The starting design is a 126-residue nanobody directed at the UPF0102 protein C4562_06755 from an Actinomycetota bacterium, or possibly one domain of it. Nothing described here has been made or tested, so all structures and binding effects are predictions.

Target sequence: MINKELGKQGEAMACLLLKRQGFSILCRNYANRIGEIDVIAKKGNTLVFCEVKTRNNTNYGQPFEAVSSHKQKTINRLALMFLQRHPELLDYEIRFDVVSILFNGKKHNIFHIENAF

Starting binder sequence: QVQLVESGGGLVQAGGSLRLSCAVSGRTEDVYAIGWFRQAPGKEREFVAGILVIKGTTYVADSAKGRFTISRDNAKNSVYLQMDSLKPEDTALYYCAARVQVSGKKIDDPEDYDYWGQGTQVTVSS

Here is the predicted structure of the unmutated complex.
């Protein structure tokens, strides 16, 4: 599976996971010239900006790398820009989550890390 | 990065007023909130007032409620703390701080503020 198709599948799986947890998906692939946020979702008074990481593990057991400090800063700036357009969401509890999906053939493992950074 | 410079401190009689200014520079577009904190000798740093930059929502600590007002001048990239009805217990070093991180729990937690000024002394005599 090529990286673009793996990423699209992973994002769809992350959205399904969040929906099963009771989140509404507000936006997918929120992007501009500085970067992108994969998924934005809300549930009750919680607003989540979610990074989705996918890997096709031919080298079973390797850990997912943490979101770099540069990427964390970029995601924070994008979240601020999103909130500028949606000031009604400023009263929400704001979280940055990571959903990591490890594909192994037709199987997969999903790891959801709340408040990842 | 964000830099903050406080000014407007000084000596004032009890019942008087002071207006503190915080000049904000650098990447001001990254700033989510500005807070005023103070620290008296022998005490912990405490929250005084804060403002969410985008929405303009303000917060004032119970000890200052009704006496202190926080406001913002976007044209000058400045945040002000108007302090009225000053008391000797308001004597402290007053700090302005900026928060760029949007995730977090409280506007009044100094651990959530990323950039700090050097402080300006306020002394209230009886």
């Amino acid at each position: 599976m090529i990286n673009k198709e793996l990423g699209k599948q992973g994002e769809a799986m992350a959205c399904l996971l969040l929906k099963r947890q009771g989140f509404s998906i507000l936006c997918r692939n929120y992007a501009n010239r500085i970067g992108e946020i994969d998924v934005i979702a809300k549930k009750g008074n919680t607003l989540v900006f979610c990074e989705v990481k996918t890997r096709n593990n031919t080298n079973y057991g390797q850990p997912f790398e943490a979101v770099s400090s540069h990427k964390q800063k970029t995601i924070n700036r994008l979240a601020l820009m999103f909130l500028q357009r949606h000031p009604e969401l400023l009263d929400y509890e704001i979280r940055f989550d990571v959903v990591s999906i490890l594909f192994n053939g037709k199987k997969h493992n999903i790891f959801h890390i709340e408040n990842a950074f | 990065q964000v830099q903050l410079v406080e000014s407007g401190g000084g000596l004032v009689q009890a019942g008087g007023s002071l207006r503190l200014s915080c000049a904000v520079s650098g990447r001001t577009e990254d700033v989510y909130a500005i807070g005023w904190f103070r620290q008296a000798p022998g005490k912990e740093r405490e929250f005084v007032a804060g403002i969410l930059v985008i929405k303009g929502t303000t917060y004032v600590a119970d000890s200052a409620k009704g006496r202190f007002t926080i406001s913002r001048d976007n044209a000058k990239n400045s945040v002000y703390l108007q302090m009225d009805s000053l008391k000797p217990e308001d004597t402290a070093l007053y700090y302005c701080a900026a928060r760029v991180q949007v995730s977090g729990k409280k506007i009044d937690d100094p651990e959530d503020y990323d950039y700090w000024g050097q402080g300006t002394q306020v002394t209230v005599s009886s």

Numbering runs sequentially along each chain rather than by an antibody scheme. All three binding loops reach the target. In CDR1, the binder's D30 forms a salt bridge with target R77, R27 brings a like charge near that same arginine, and Y32 rests on target L80 and L90. In CDR2, I54 lies against the target's helical L80, L83, Q84 and L90, while K55 touches target L90 and pairs with target D91. In CDR3, V100 and V102 make backbone hydrogen bonds to target N76. V102 also sits against target N76, L80, L83 and F96, and S103 meets the target's strand residues I94 and F96.

## Variant 1: R27N, D30G

Binding by the R27N, D30G variant is predicted to trail far behind that of the starting design. N27 removes a positive charge near target R77, which might seem helpful, but glycine at 30 gives up the salt bridge to R77 and only grazes target L80. The binder's I54 also loses target L83. The missing charge pair is a plausible cause, though the two replacements cannot be separated.

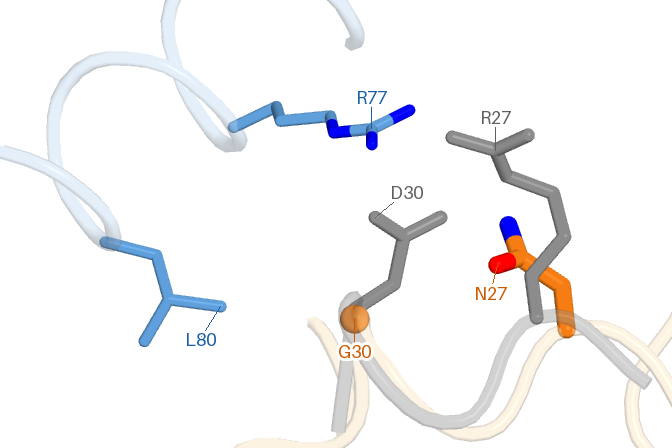
D30G and R27N near target R77 and L80, with old side chains in gray, new ones in orange and target residues in blue. Here and below, any dashes link polar atoms that lie close in one sampled model; only those that persist from model to model count as bonds in the text.

## Variant 2: L52R, D109R

Predicted binding after L52R and D109R is stronger. L52, in CDR2, has no lasting contact, whereas the longer arginine lies against target L90, hydrogen-bonds to its backbone and forms a salt bridge with target D91. Position 109, in CDR3, stays clear of the target either way. The contacts point to R52, although an effect of the added charge at 109 is possible. Both replacements are carried forward.

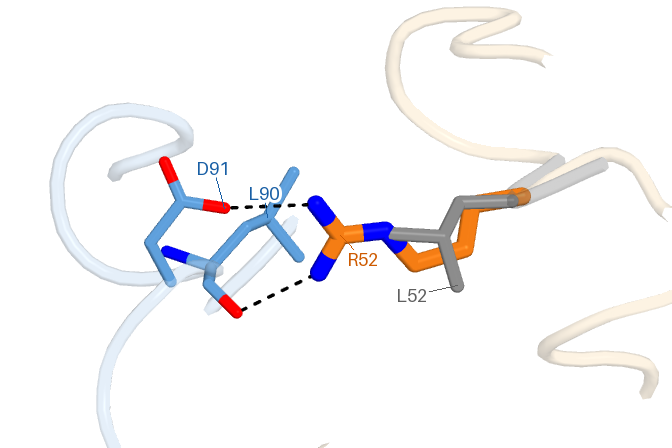
L52R beside target L90 and D91.

## Variant 3: D30N, K105T

D30N with K105T leaves the binder's modelled hold on the target looser than in the best design so far. Asparagine has nearly the shape of aspartate but no charge, so the salt bridge to target R77 becomes a neutral hydrogen bond. In CDR3, T105 settles against target E93, which the lysine only skims. That new contact may be too little to repay the lost charge pair.

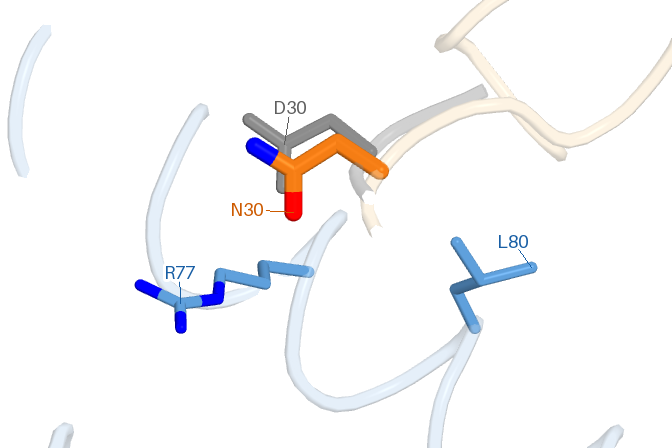
D30N with target R77 and L80.

## Variant 4: I54V, G104A

Together, I54V and G104A are predicted to destabilize the complex greatly, and no reliable binding pose emerges. Valine is one carbon shorter than I54, which spans target L80, L83, Q84 and L90. Alanine adds a methyl group at G104, where the CDR3 backbone hydrogen-bonds to the backbone of target I94. Poorer filling at one site or crowding at the other could be responsible.

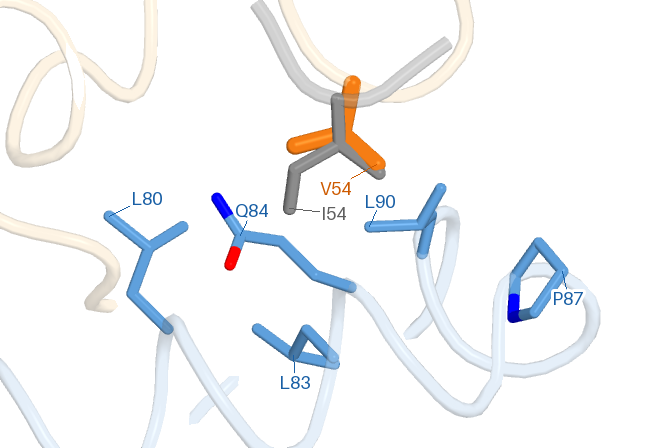
I54V among target L80, L83, Q84, P87 and L90.

## Variant 5: R52V, K55Q, V102I

Under R52V, K55Q and V102I, the computed affinity moves downward. V52 loses all the arginine's contacts. Q55 partly steps in, hydrogen-bonding to target D91 and the backbone of target L90, but it cannot supply a charge. I102 keeps the bond to target N76 while shifting its packing from target N76 and L83 toward A79 and I94. The binder's K105 gains target E93, and Y32 loses target L80. The vanished salt bridge is one likely cost among these changes.

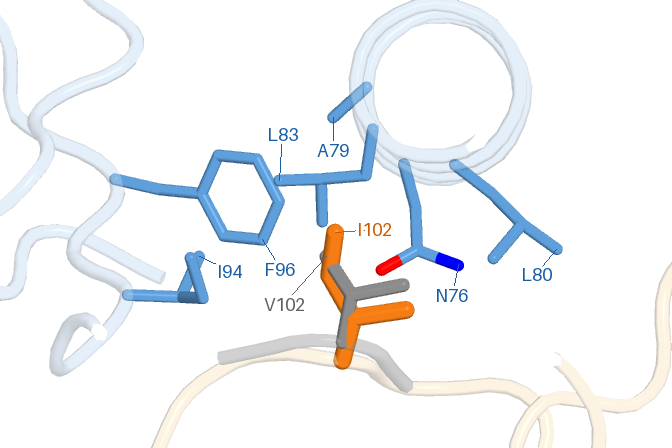
V102I amid target N76, A79, L80, L83, I94 and F96.

## Variant 6: R27S, R52K, G104L

Carrying R27S, R52K and G104L, the binder is expected to underperform the best design so far by a wide margin, and its placement becomes uncertain. S27 removes the like charge near target R77. K52 stays positive but lacks arginine's broad hydrogen-bonding head. L104 puts a bulky side chain where the backbone meets target I94, making this a second pose lost in a variant without G104.

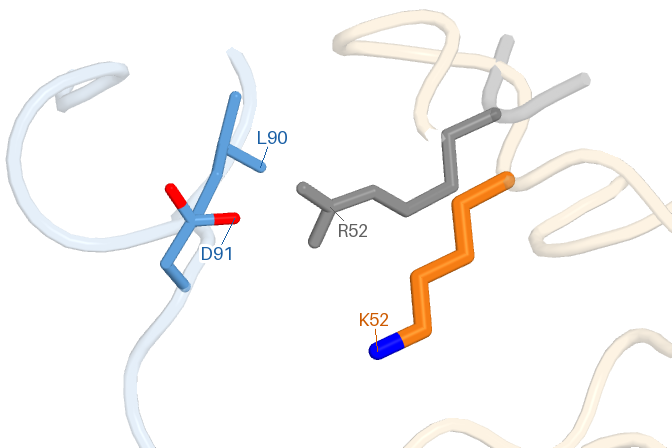
R52K next to target L90 and D91.

## Variant 7: I34Y, V100I, Q101S

Binding by the I34Y, V100I, Q101S variant is predicted to surpass that of the best design so far. Position 34, in CDR1, stays off the target. I100 keeps the backbone hydrogen bond to target N76, and S101, like the glutamine, only brushes the surface. The binder's K105 gains contact with target E93, while V102 stops packing against target N76. These small shifts do not clearly explain the gain. All three replacements are kept.

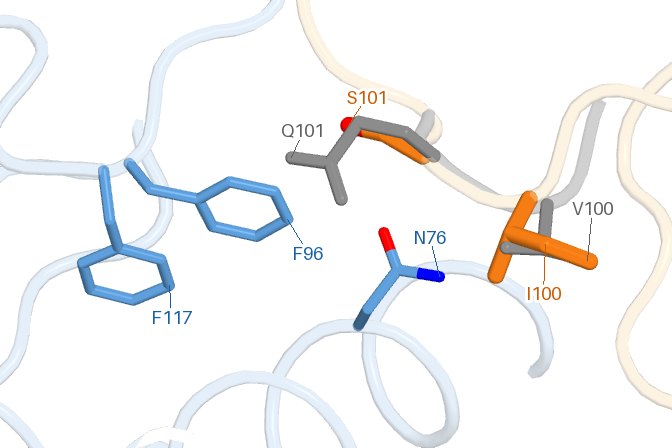
Q101S and V100I near target N76, F96 and F117.

## Variant 8: S103P, G104D

Predicted binding after S103P and G104D is much weaker, with no dependable pose. Before the change, S103 touches target F96 and G104 bonds to the backbone of target I94. Proline restricts the backbone and removes its amide hydrogen, while aspartate adds bulk and a negative charge near target E93. Either could disturb the fit of CDR3 along the target's strand.

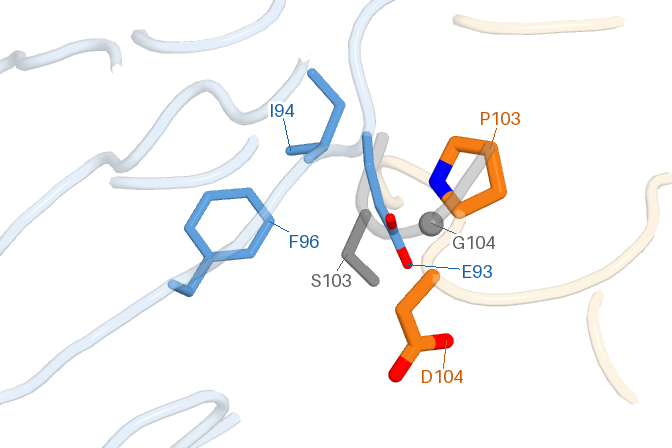
G104D and S103P alongside target E93, I94 and F96.

## Variant 9: E29V, D30Y, I54V

E29V, D30Y and I54V leave the modelled hold on the target far looser, and the binder finds no convincing position. E29 makes only glancing contact with target L80, so it has little to lose directly. Y30, however, cannot form the salt bridge to target R77, and V54 shortens the side chain covering the helical leucines. Both variants containing I54V fare badly, but each has another plausible cause.

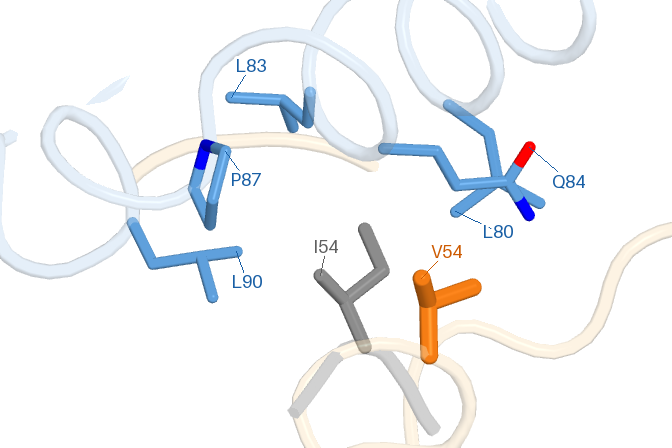
I54V by target L80, L83, Q84, P87 and L90, with the variant laid onto the earlier design's pose.

## Variant 10: R27D, R52L

The pair R27D and R52L is predicted to destabilize the complex. An acid at 27 might be expected to attract target R77, yet it makes no stable contact, and the binder's D30 loses its packing against that arginine. L52 still touches target L90 but offers neither the hydrogen bond nor the salt bridge to target D91. This suggests that arginine's polar end matters at 52.

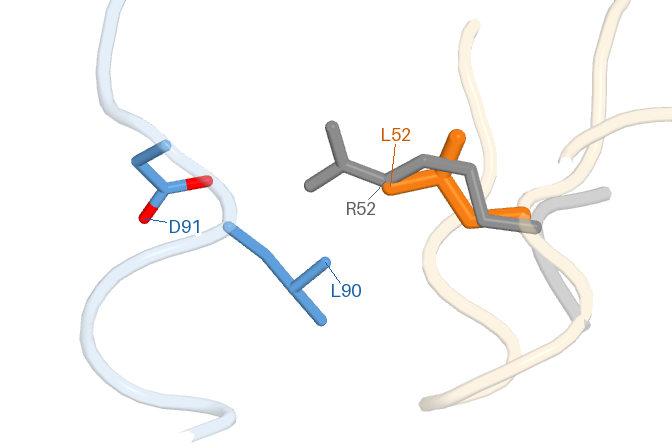
R52L beside target L90 and D91.

## Variant 11: Y59K, I100A

Under Y59K and I100A, the expected affinity falls. Y59, in CDR2, just reaches target D91, and the lysine forms no salt bridge in its place. A100 keeps the hydrogen bond to target N76, which needs only the backbone. The binder's R52, however, loses its bond to the backbone of target L90, so the cost may be indirect, through the support these side chains give the loops.

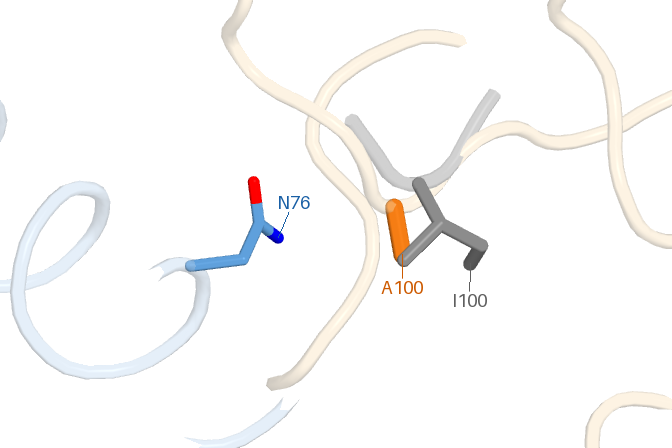
I100A near target N76.

## Variant 12: V31A, S103F

With V31A and S103F, the binder is predicted to underperform the best design so far. Position 31, in CDR1, grazes target L80 before and after. F103 expands the serine's contact with target F96 into a broad patch that includes target F49, I75, N76, A79, I94, R95 and F117. Meanwhile, the binder's V102 loses target F96 and D30 stops packing on target R77. The ring may win its contacts by displacing its neighbors, so more contact need not mean a better fit.

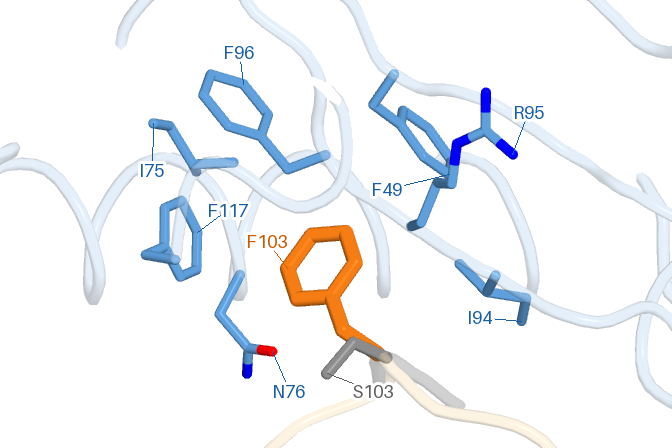
S103F among target F49, I75, N76, I94, R95, F96 and F117.

## Variant 13: D30Y, Y32F, K55W

Computed binding by the D30Y, Y32F, K55W variant falls far short of the best design so far, and no trustworthy pose remains. The acid facing target R77 is gone again. F32 drops the hydroxyl from the ring lying on target L80 and L90, and W55 puts a large, rigid ring where a flexible lysine touches target P87 and L90. The blame cannot be apportioned.

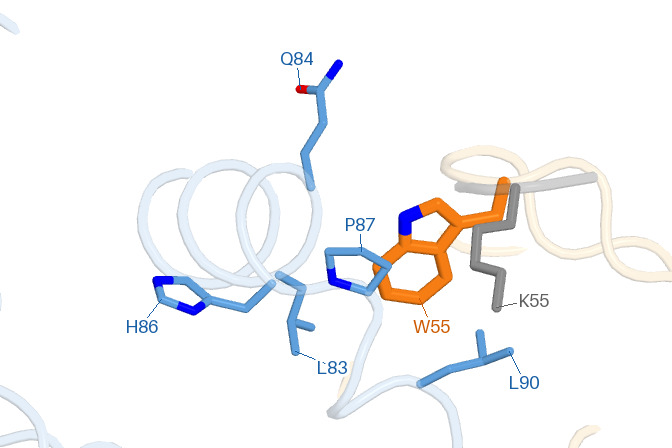
K55W near target L83, Q84, H86, P87 and L90.

## Variant 14: V53T, S103A

Predicted binding after V53T and S103A is stronger. T53, in CDR2, lightly touches target L80, where the valine has no regular contact. A103 keeps the contact with target F96, while the binder's K55 lets go of target L90. Removing a hydroxyl beside an aromatic ring may lower the cost of burying position 103, though T53 could also contribute. Both replacements are carried forward.

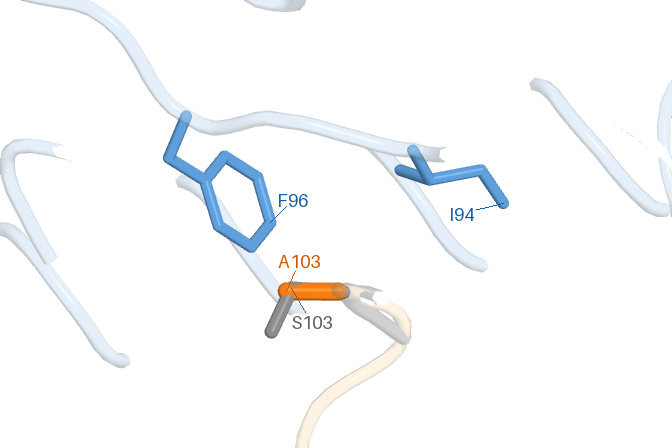
S103A with target I94 and F96.

## Variant 15: Y32S, G104T

Y32S with G104T leaves the predicted hold much looser. Serine cannot cover target L80 and L90 as the tyrosine does, and T104 loses the backbone bond to target I94. CDR2 rearranges as well: I54 gains target P87, and the salt bridge to target D91 passes from R52 to K55. These adjustments apparently cannot offset losses in the other two loops.

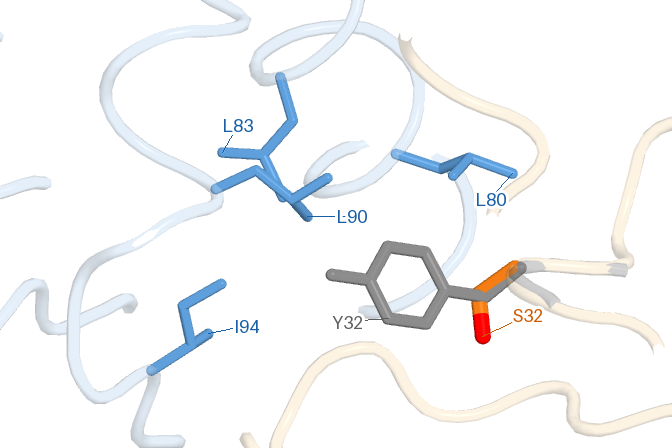
Y32S near target L80, L83, L90 and I94.

## Variant 16: S101R, A103S

S101R and A103S together are expected to destabilize the complex. The long R101 gains nothing, only skimming target N76. S103 still touches target F96, and the binder's V102 regains its packing on target N76. The contacts do not explain the decline, although it fits the idea that alanine suits this nonpolar spot better than serine.

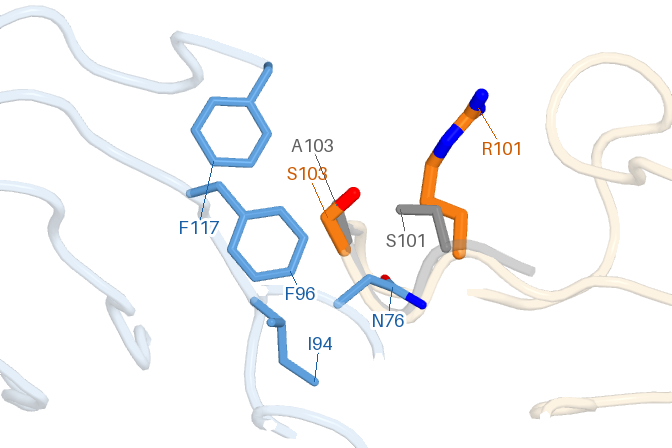
A103S and S101R near target N76, I94, F96 and F117.

## Variant 17: R27K, G104S

Under R27K and G104S, the modelled affinity drops sharply. K27 makes no persistent contact near target R77. S104 keeps the backbone bond to target I94, but the neighboring K105 loses target E93. So little visible change hardly accounts for so large a drop. One possibility is that CDR3 needs a backbone shape that glycine adopts most easily.

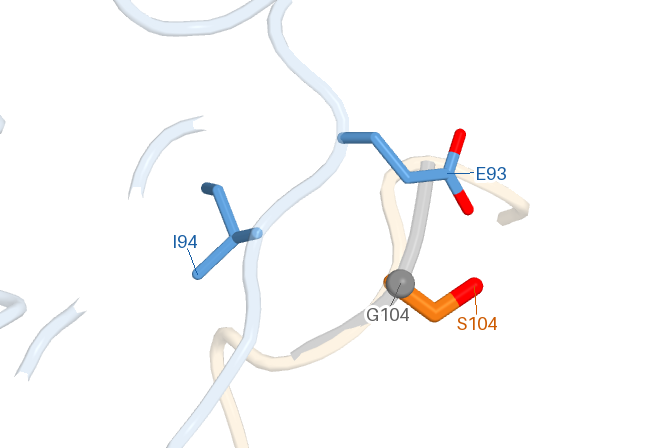
G104S beside target E93 and I94.

## The final design

The best design overall is variant 14, which carries I34Y, L52R, V53T, V100I, Q101S, S103A and D109R. It is predicted to bind far better than the starting design, and its interface is modelled with confidence.

Final binder sequence: QVQLVESGGGLVQAGGSLRLSCAVSGRTEDVYAYGWFRQAPGKEREFVAGIRTIKGTTYVADSAKGRFTISRDNAKNSVYLQMDSLKPEDTALYYCAARISVAGKKIDRPEDYDYWGQGTQVTVSS

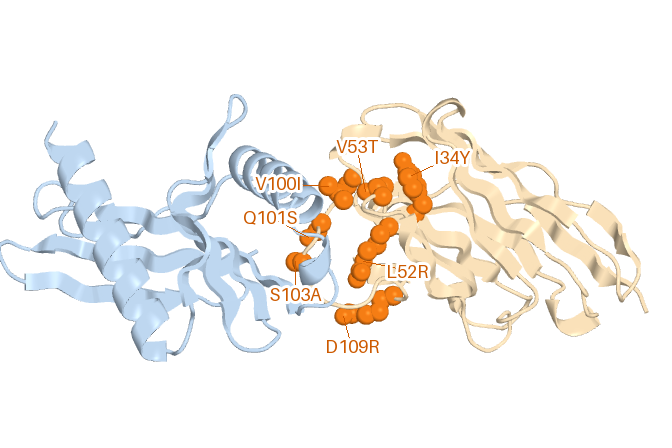
The whole final complex, with the target in pale blue, the binder in pale orange and side chains that differ from the start as orange spheres.

## What this target wants

The predictions favor a nonpolar center flanked by charge pairs. The binder's Y32, I54 and V102 cover the target's L80, L83, L90 and F96, with an aromatic ring at 32 and branched hydrophobic side chains at the other two. On one flank, aspartate at 30 pairs with target R77. On the other, arginine at 52 engages target L90 and D91. Every variant that replaces D30 or R52 is predicted to bind worse.

In CDR3, the predictions favor backbone hydrogen bonds from positions 100 and 102 to target N76, a small nonpolar residue at 103 against target F96, and glycine at 104 against target I94. Any side chain at 104 is best avoided, since all five tried accompany large predicted losses. The predictions also discourage proline or a bulky ring at 103 and shortening Y32 or I54, and they show no reward for replacing R27 despite its like charge. Because every variant combines replacements, these preferences are inferences, firmest where the same pattern recurs.